Mutating a minibinder against a rotifer hydroxyacylglutathione hydrolase

The target, hydroxyacylglutathione hydrolase from Bdelloidea: MRIRHFLAFEDNYMYLISDEKTLECALVDPAEPDKLVEVIRTEGLKLTTVLTTHHHGDHAGGNNRLLRLMGAANGRIKVTGADPSLQGLNYRVKDNEKIKIGDIEVTCLLTPCHTAGHVCYLVTDGHEQAVFTGDTLFSAGCGLFFEGTAAQMQSSLKKLAQLDPKTLVYCGHEYTKENMVFAVIVEPDNPDVRAKEASLTSVNIPSTIGDELKFNPFMRTDQPNVQKFVGTHDPVECMAKLREERNKY

The starting binder, 88 residues long: MRLERVREEEIVKLLVEVVGGDVLEVKMRAFPNRLDVWAEVEGGSLTEREAFRLFKLIRRFLRRNYGLEVERIRVAYENGRNYIRVEV

This is the structural model for those sequences.
Amino acid sequence: MRIRHFLAFEDNYMYLISDEKTLECALVDPAEPDKLVEVIRTEGLKLTTVLTTHHHGDHAGGNNRLLRLMGAANGRIKVTGADPSLQGLNYRVKDNEKIKIGDIEVTCLLTPCHTAGHVCYLVTDGHEQAVFTGDTLFSAGCGLFFEGTAAQMQSSLKKLAQLDPKTLVYCGHEYTKENMVFAVIVEPDNPDVRAKEASLTSVNIPSTIGDELKFNPFMRTDQPNVQKFVGTHDPVECMAKLREERNKY
Amino acid sequence: MRLERVREEEIVKLLVEVVGGDVLEVKMRAFPNRLDVWAEVEGGSLTEREAFRLFKLIRRFLRRNYGLEVERIRVAYENGRNYIRVEV
């Protein structure tokens, strides 16, 4: 499989996932769809699926325009998500539901907190695995708790932490530099945090689940150094306090 | 501890600096140590970058104009509005 990122607005990531054998493809959160449609047409790809992580306008807000730009093909395009209010939704997914993009398998992972109906999409093609995390997991961070609780974010991130450590992480926004400022404050002596800090560029996707477990403070709520920073040994209370502290940086 | 002196129009100016003309409605409730703000914005929820920019503006505004340091600041989205809670 082939995965490409495209920028939208100031810092959003849209993604194009293609099966190189079948030329079938999917888009993830195509909020500014025009350039994606141009690529799909120029390369002769067949768009079968739109994977929508959540209802926020900078993610789902391009779905109707995408369907219009695709014309007569929009009747055959599956628009997935878990929130019934999603723009263009015609395929409401359940937790652990599997769907296909050509020979690529998609496993839907419900991850409520940033929004109540947030979905992460795990894609598998042979030994290659990637997860599209929207605004639940960022590199070195996590999303604001707009529609959920610290307990929900702790549970949602723990679900992602159980994935194969080599799983590539493609998140919804380029926030890595800002997130790493906080990660260094939380664990200044963590060599993996310092190595990540030193490696930053203008584009910091993909990471891996294994790497996020080494430097992302929100994936490390059970680690003594992170717990010491916020003054609790309870991982859920640690998540709540980390969110509060992050909001001040 | 004088958050009750903060005027709604002052908070509206900060929101307009972040999201411009997309501010549709703002309501505010002020207590001595807490400020509750409900903001309806065209397009719905603030992005994370917009929320953090607003957090910084609120912290700076309160420090400079009221001599107050923010202890906690949170955002949620409910009933079509962004809810910002500021505690000093």
């Amino acid at each position: 499989m082939r995965i490409r990122h495209f920028l939208a607005f100031e810092d959003n990531y849209m993604y194009l996932i293609s099966d190189e054998k079948t030329l079938e493809c999917a888009l993830v959160d195509p909020a500014e769809p025009d350039k994606l449609v141009e690529v799909i047409r120029t390369e002769g790809l067949k768009l079968t699926t739109v994977l929508t992580t959540h209802h926020h306008g900078d993610h789902a807000g391009g779905n109707n325009r995408l369907l219009r730009l695709m014309g007569a093909a929009n009747g055959r395009i599956k628009v997935t998500g878990a929130d019934p209010s999603l723009q263009g939704l015609n395929y409401r997914v359940k937790d652990n539901e599997k769907i296909k993009i050509g020979d690529i398998e998609v496993t839907c992972l419900l991850t409520p907190c940033h929004t109540a109906g947030h979905v992460c999409y795990l894609v598998t093609d042979g030994h290659e695995q990637a997860v599209f995390t929207g605004d639940t997991l960022f590199s070195a961070g996590c999303g604001l708790f707009f529609e959920g609780t610290a307990a929900q974010m702790q549970s949602s991130l723990k679900k992602l932490a159980q994935l194969d450590p080599k799983t590539l992480v493609y998140c919804g926004h380029e926030y890595t530099k800002e997130n790493m400022v906080f990660a260094v404050i939380v664990e200044p002596d963590n060599p993996d945090v310092r190595a990540k800090e030193a490696s930053l560029t203008s584009v910091n996707i993909p990471s891996t689940i294994g790497d996020e477990l080494k430097f992302n403070p929100f994936m490390r709520t059970d680690q003594p150094n992170v717990q010491k920073f916020v003054g609790t040994h309870d991982p859920v209370e640690c998540m709540a306090k980390l969110r509060e502290e992050r909001n001040k940086y | 501890m004088r958050l009750e002196r903060v005027r709604e129009e002052e908070i509206v100016k900060l929101l307009v600096e972040v999201v411009g003309g997309d501010v549709l409605e703002v309501k505010m409730r002020a207590f001595p140590n807490r400020l509750d703000v409900w903001a309806e914005v065209e397009g719905g929820s603030l992005t994370e970058r917009e929320a953090f920019r607003l957090f910084k503006l609120i912290r700076r505004f309160l420090r400079r104009n009221y001599g107050l340091e923010v202890e906690r600041i949170r955002v949620a989205y409910e009933n079509g509005r962004n809810y910002i809670r500021v505690e000093v």

The site is mostly target loops, including H55 to D58, C142 to T149, and H173 and Y175, alongside a helical stretch from R243 to K248. The binder meets it with helix 2, the loop preceding that helix, and strand 3. Every structure and binding effect described here, however plausible, is a prediction and has not been measured. Each design adds a mutation to the running best, initially the starting binder.

By the model's reckoning, E48D gives a weaker binder than the running best. Binder E48, in helix 2, hydrogen-bonds to the backbone of target L144 and rests against L144 and Y175. In a different pose, the shorter aspartate touches H173 and hydrogen-bonds to Y175, but sits near target D58 and D135. Lost reach and repulsion between acids may both contribute.

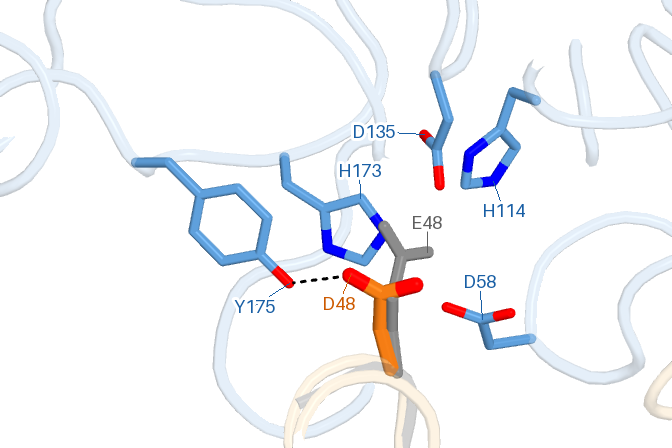
E48D near target D58, H114, D135, H173 and Y175, with the old binder overlaid on the new pose, the old side chain gray, the new one orange and target residues blue. In every panel, a dashed line is a polar contact in that particular model; a bond that most other predictions lack is treated as absent in the text.

With F55N, predicted binding falls sharply. Binder F55, in helix 2, lies against target N247, and the asparagine variant cannot be placed reliably. A small amide probably cannot replace the ring's broad packing surface.

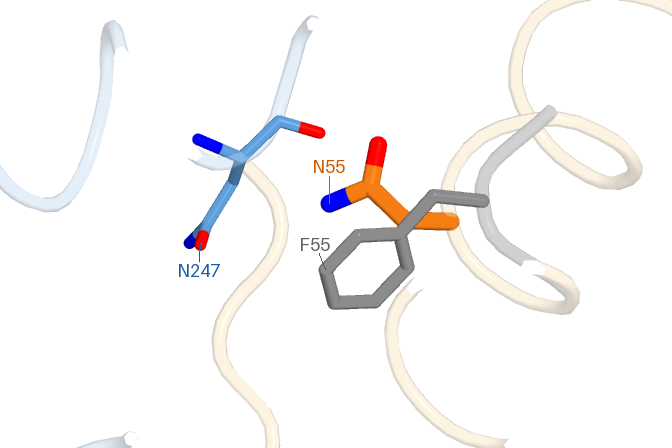
F55N beside target N247.

If the binder takes on A51S, its engagement will likely be impaired. Binder A51, in helix 2, only grazes target L144. Serine meets F146 instead, in a changed pose, and its hydroxyl may be poorly suited to these nonpolar neighbors.

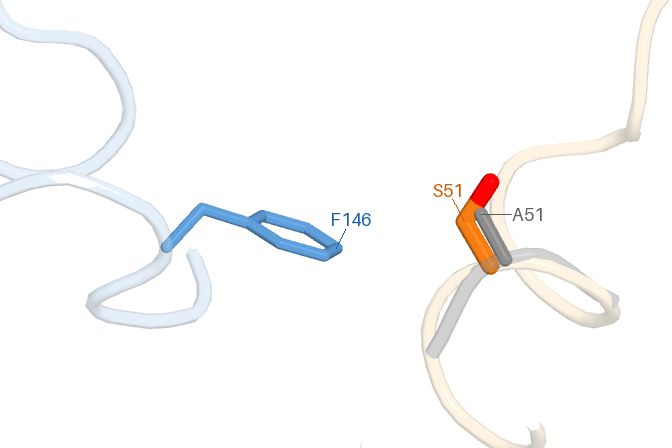
A51S and target F146, with the old binder overlaid on the new pose.

Evaluated computationally, E48Y hurts binding. Tyrosine keeps the hydrogen bond to target L144 and lies against H114, D135, F138, H173 and Y175. The pose shifts, bringing binder A51 and F55 onto target F146, but binder S45 leaves H56 and R49 loses its salt bridge to E10. Making room for the ring seems to cost more than it returns.

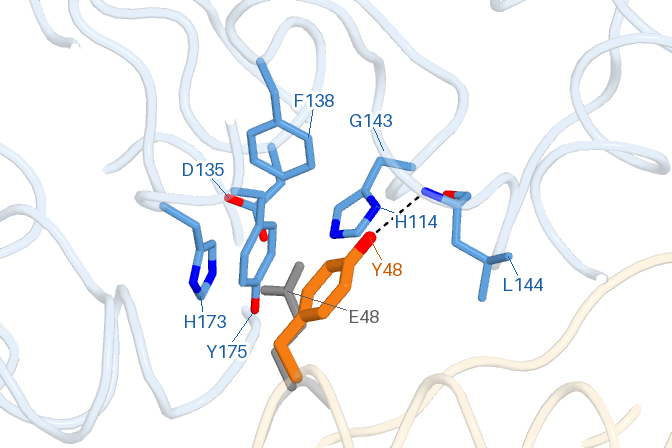
E48Y among target H114, D135, F138, L144, H173 and Y175, with the old binder overlaid on the new pose.

The model rates S45K a much weaker binder than the running best. Binder S45, in the loop before helix 2, hydrogen-bonds to target H56. Lysine touches H56 and F146 without making that bond, and binder Y77 stops packing against F146. A short polar side chain appears to fit better.

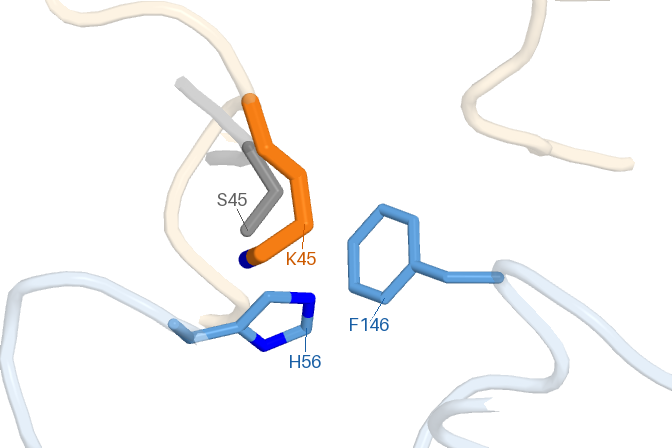
S45K with target H56 and F146.

What happens to predicted binding with E48K is that it drops steeply. No dependable pose emerges, so there are no new contacts to read. A longer, positive side chain presumably cannot stand in for the glutamate at target L144 and Y175.

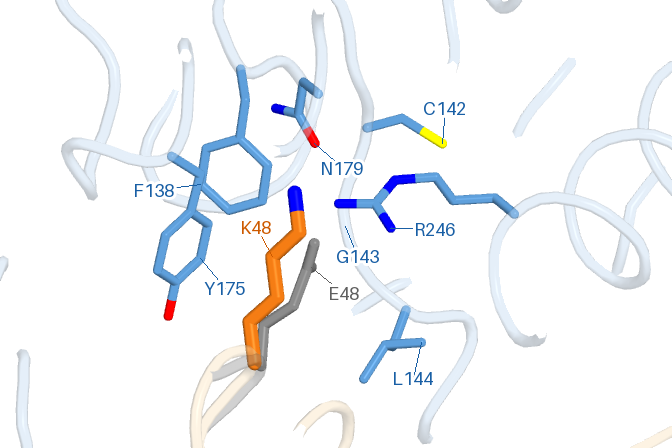
E48K overlaid on the earlier pose, near target F138, L144, Y175 and R246.

Should the binder take on R72K, its engagement is expected to be badly impaired. Binder R72, in strand 3, leans on target E244, whereas the lysine variant has no trustworthy pose. The positive charge is retained, and that lone contact does not explain so large an effect.

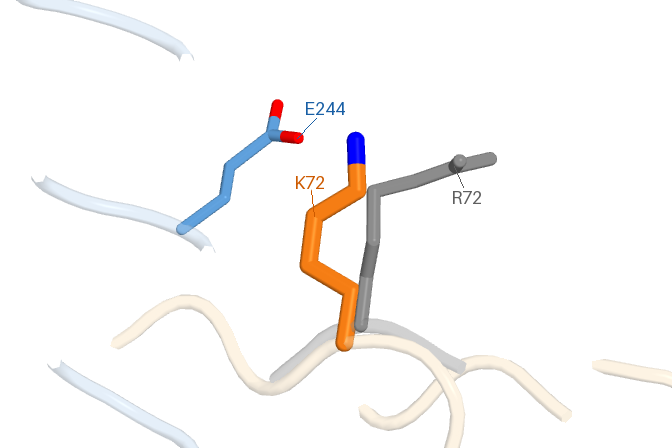
R72K overlaid on the earlier pose, beside target E244.

E71N, when modelled, hurts binding severely. Binder E71, in strand 3, hydrogen-bonds through its backbone to target K248, while asparagine keeps no stable contact. As the pose shifts, binder S45 leaves target H56, and E48 loses its bond to L144 and approaches the acidic D58. Why a side-chain change disrupts a backbone bond is unclear.

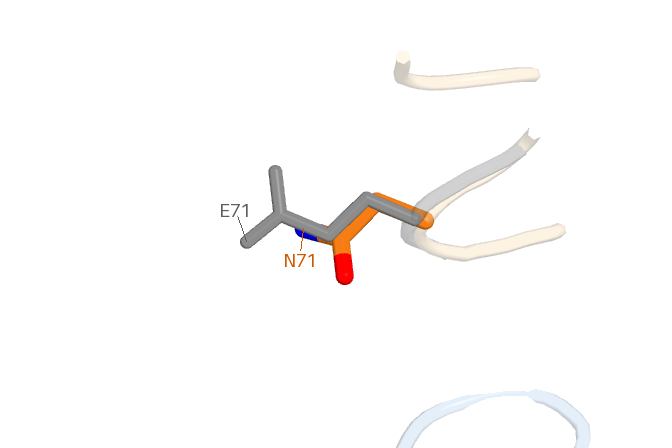
E71N, with the old binder overlaid on the new pose and no target residue near enough to draw.

By the model's reckoning, F52Q gives a stronger binder than the running best. Binder F52, in helix 2, lies against target L144, R246 and N247. Glutamine keeps only L144, but binder L46 and A51 now reach target F146, and T47 reaches D58. The slimmer, flexible side chain may let the helix and its loop settle closer. F52Q is carried forward.

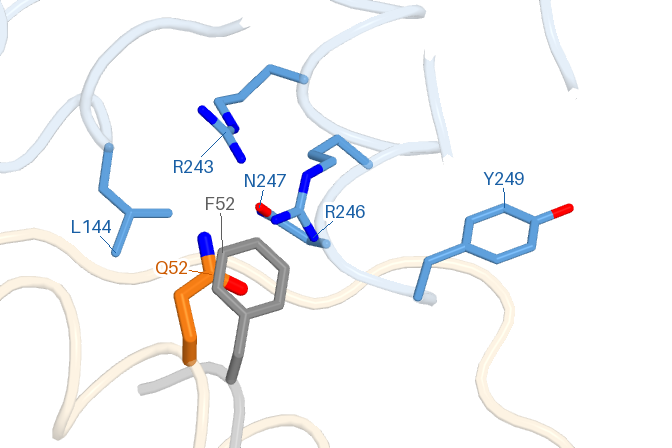
F52Q with target L144, R243, R246, N247 and Y249.

With F55S, computed binding goes far down. In the running best, binder F55 covers both target L144 and N247, and serine leaves the model without a convincing pose. As with asparagine, the likely problem is the loss of a large nonpolar surface.

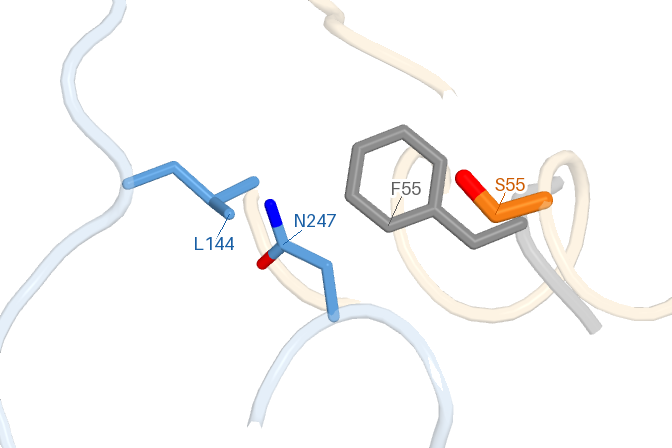
F55S with target L144 and N247.

If the binder takes on A76R, its engagement will likely be enhanced. Binder A76, in strand 3, just brushes target F145 and F146. Arginine hydrogen-bonds to the backbone of G148, suggesting that a long donor can use a loop that alanine scarcely reaches. A76R joins F52Q in the running best.

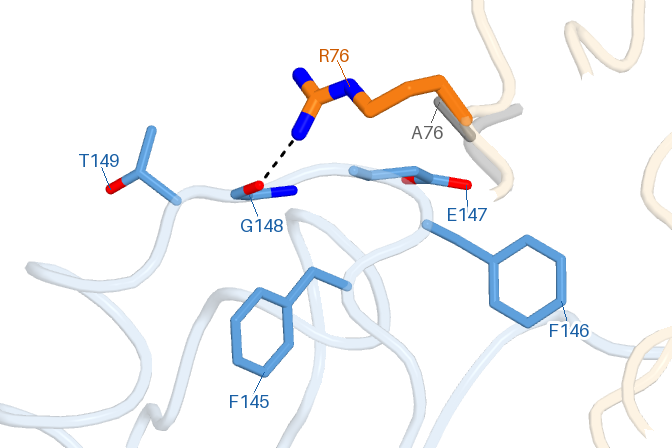
A76R beside target F145 through T149.

In the computed evaluation, A51G hurts binding greatly. Binder A51 now sits against target F146, whereas glycine makes only glancing contact with L144 and F146. Removing the methyl group probably leaves a gap, and glycine also tends to destabilize helices.

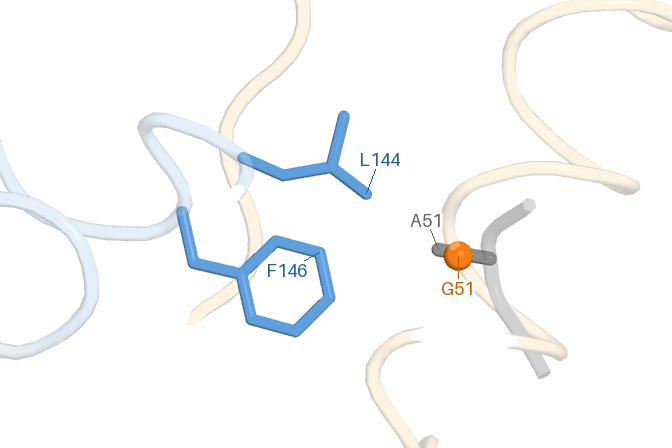
A51G with target L144 and F146.

The I73E variant is modelled as a far weaker binder than the running best. Binder I73, in strand 3, packs against target N247 and hydrogen-bonds to it through the backbone. Glutamate keeps the bond but loses the packing. Binder E48 gains a salt bridge to target R243 but leaves H114, and T47 leaves D58. Isoleucine's shape may help seat the wider interface.

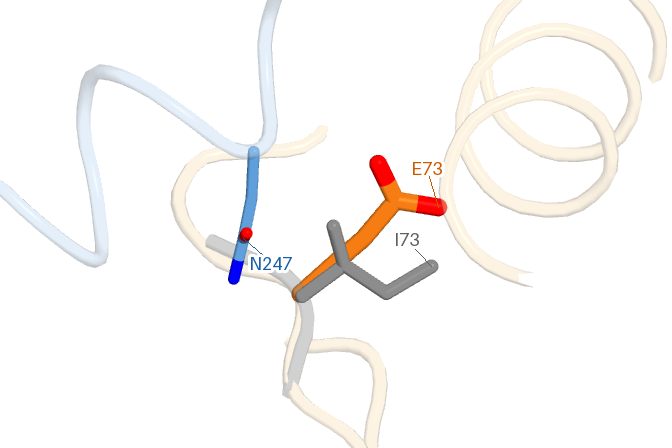
I73E beside target N247.

What happens to predicted binding with E48M is that it plunges. By now binder E48 hydrogen-bonds to both target H114 and the L144 backbone, and nestles against F138, G143 and Y175, despite the nearby acid D135. Methionine still touches F138, L144 and Y175 but makes neither bond, so nonpolar packing alone seems insufficient.

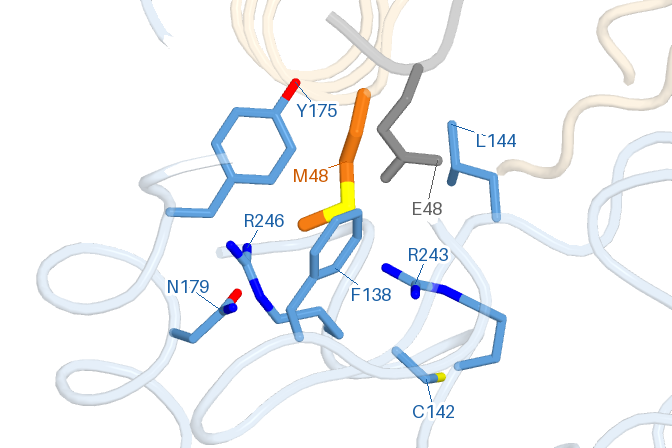
E48M near target F138, L144, Y175, R243 and R246.

Should the binder take on A51F, its engagement will likely suffer heavily. Phenylalanine touches target L144 as well as the F146 that alanine meets, yet binder T47 leaves D58 and E48 exchanges H114 for R243. The ring may wedge the helix out of position. Together with serine and glycine, this suggests a space suited to a methyl group.

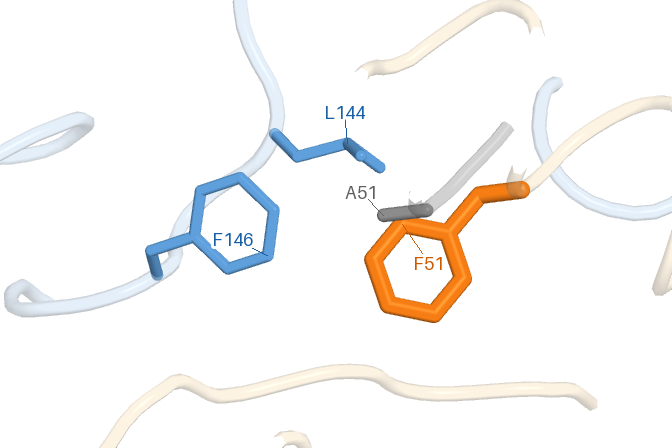
A51F with target L144 and F146.

Binding is also modelled for E48P, which hurts it badly. The variant yields no credible pose. Proline cannot supply glutamate's side-chain hydrogen bonds in the pocket by target H114 and L144, and it may also distort helix 2.

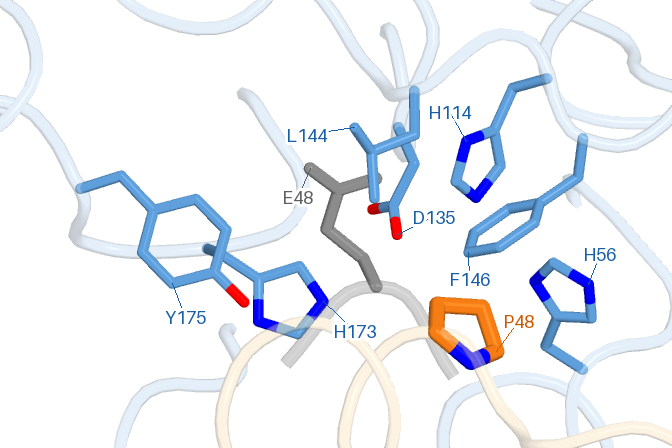
E48P near target H56, H114, D135, L144, F146, H173 and Y175.

By the model's reckoning, I73F gives a much weaker binder than the running best. Phenylalanine preserves both the backbone bond and the packing with target N247, so the local contacts do not explain the result. As with I73E, however, binder T47 leaves target D58 and E48 leaves H114, hinting that isoleucine's particular shape matters more than being nonpolar.

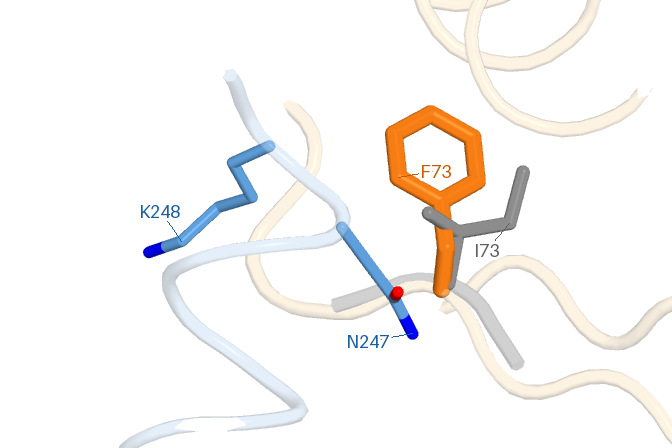
I73F with target N247 and K248.

With R64E, predicted binding stays about where it is. Neither side chain at this helix 2 position holds a lasting contact with the target, which is probably why reversing the charge matters little. The mutation is not kept.

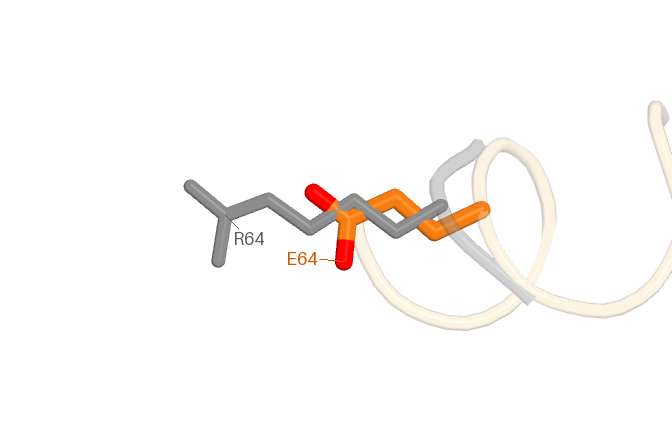
R64E, with no target residue near enough to draw.

The best design overall is F52Q/A76R, predicted to bind far better than the start, with a confidently modelled interface. Its sequence is: MRLERVREEEIVKLLVEVVGGDVLEVKMRAFPNRLDVWAEVEGGSLTEREAQRLFKLIRRFLRRNYGLEVERIRVRYENGRNYIRVEV

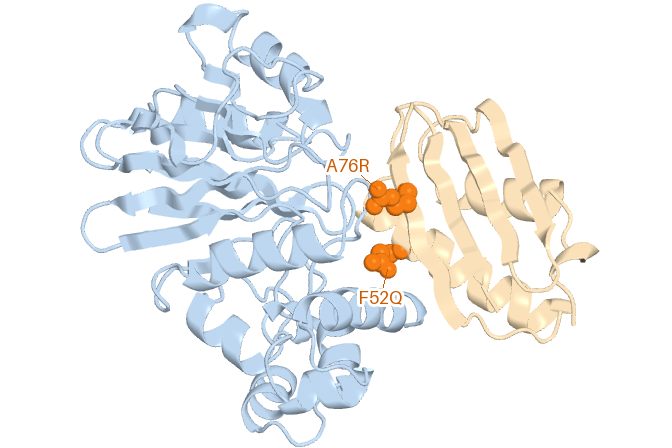
The whole final complex, with the target pale blue, the binder pale orange and the F52Q/A76R side chains as orange spheres.

For this target, the predictions favor glutamate at binder position 48, hydrogen-bonded to target H114 and the L144 backbone. Shorter, aromatic, positive and nonpolar replacements all fare worse. Around it, they favor the small polar S45 at target H56, alanine at 51 against F146, glutamine over phenylalanine at 52, and the large ring of F55 across L144 and N247. Binder R49 forms salt bridges to target E10 and D11, though no mutation tests it.

Along strand 3, the predictions favor keeping E71, R72 and I73 against the target helix at K248, E244 and N247, and placing arginine at 76 to reach the G148 backbone. Binder V75 and Y77, also untested, cover target F146. They argue against adding bulk at 45, 51 or 73, putting small polar residues at 55, and assuming that a conservative swap or an extra contact is harmless, since a local change can unseat contacts elsewhere in the interface.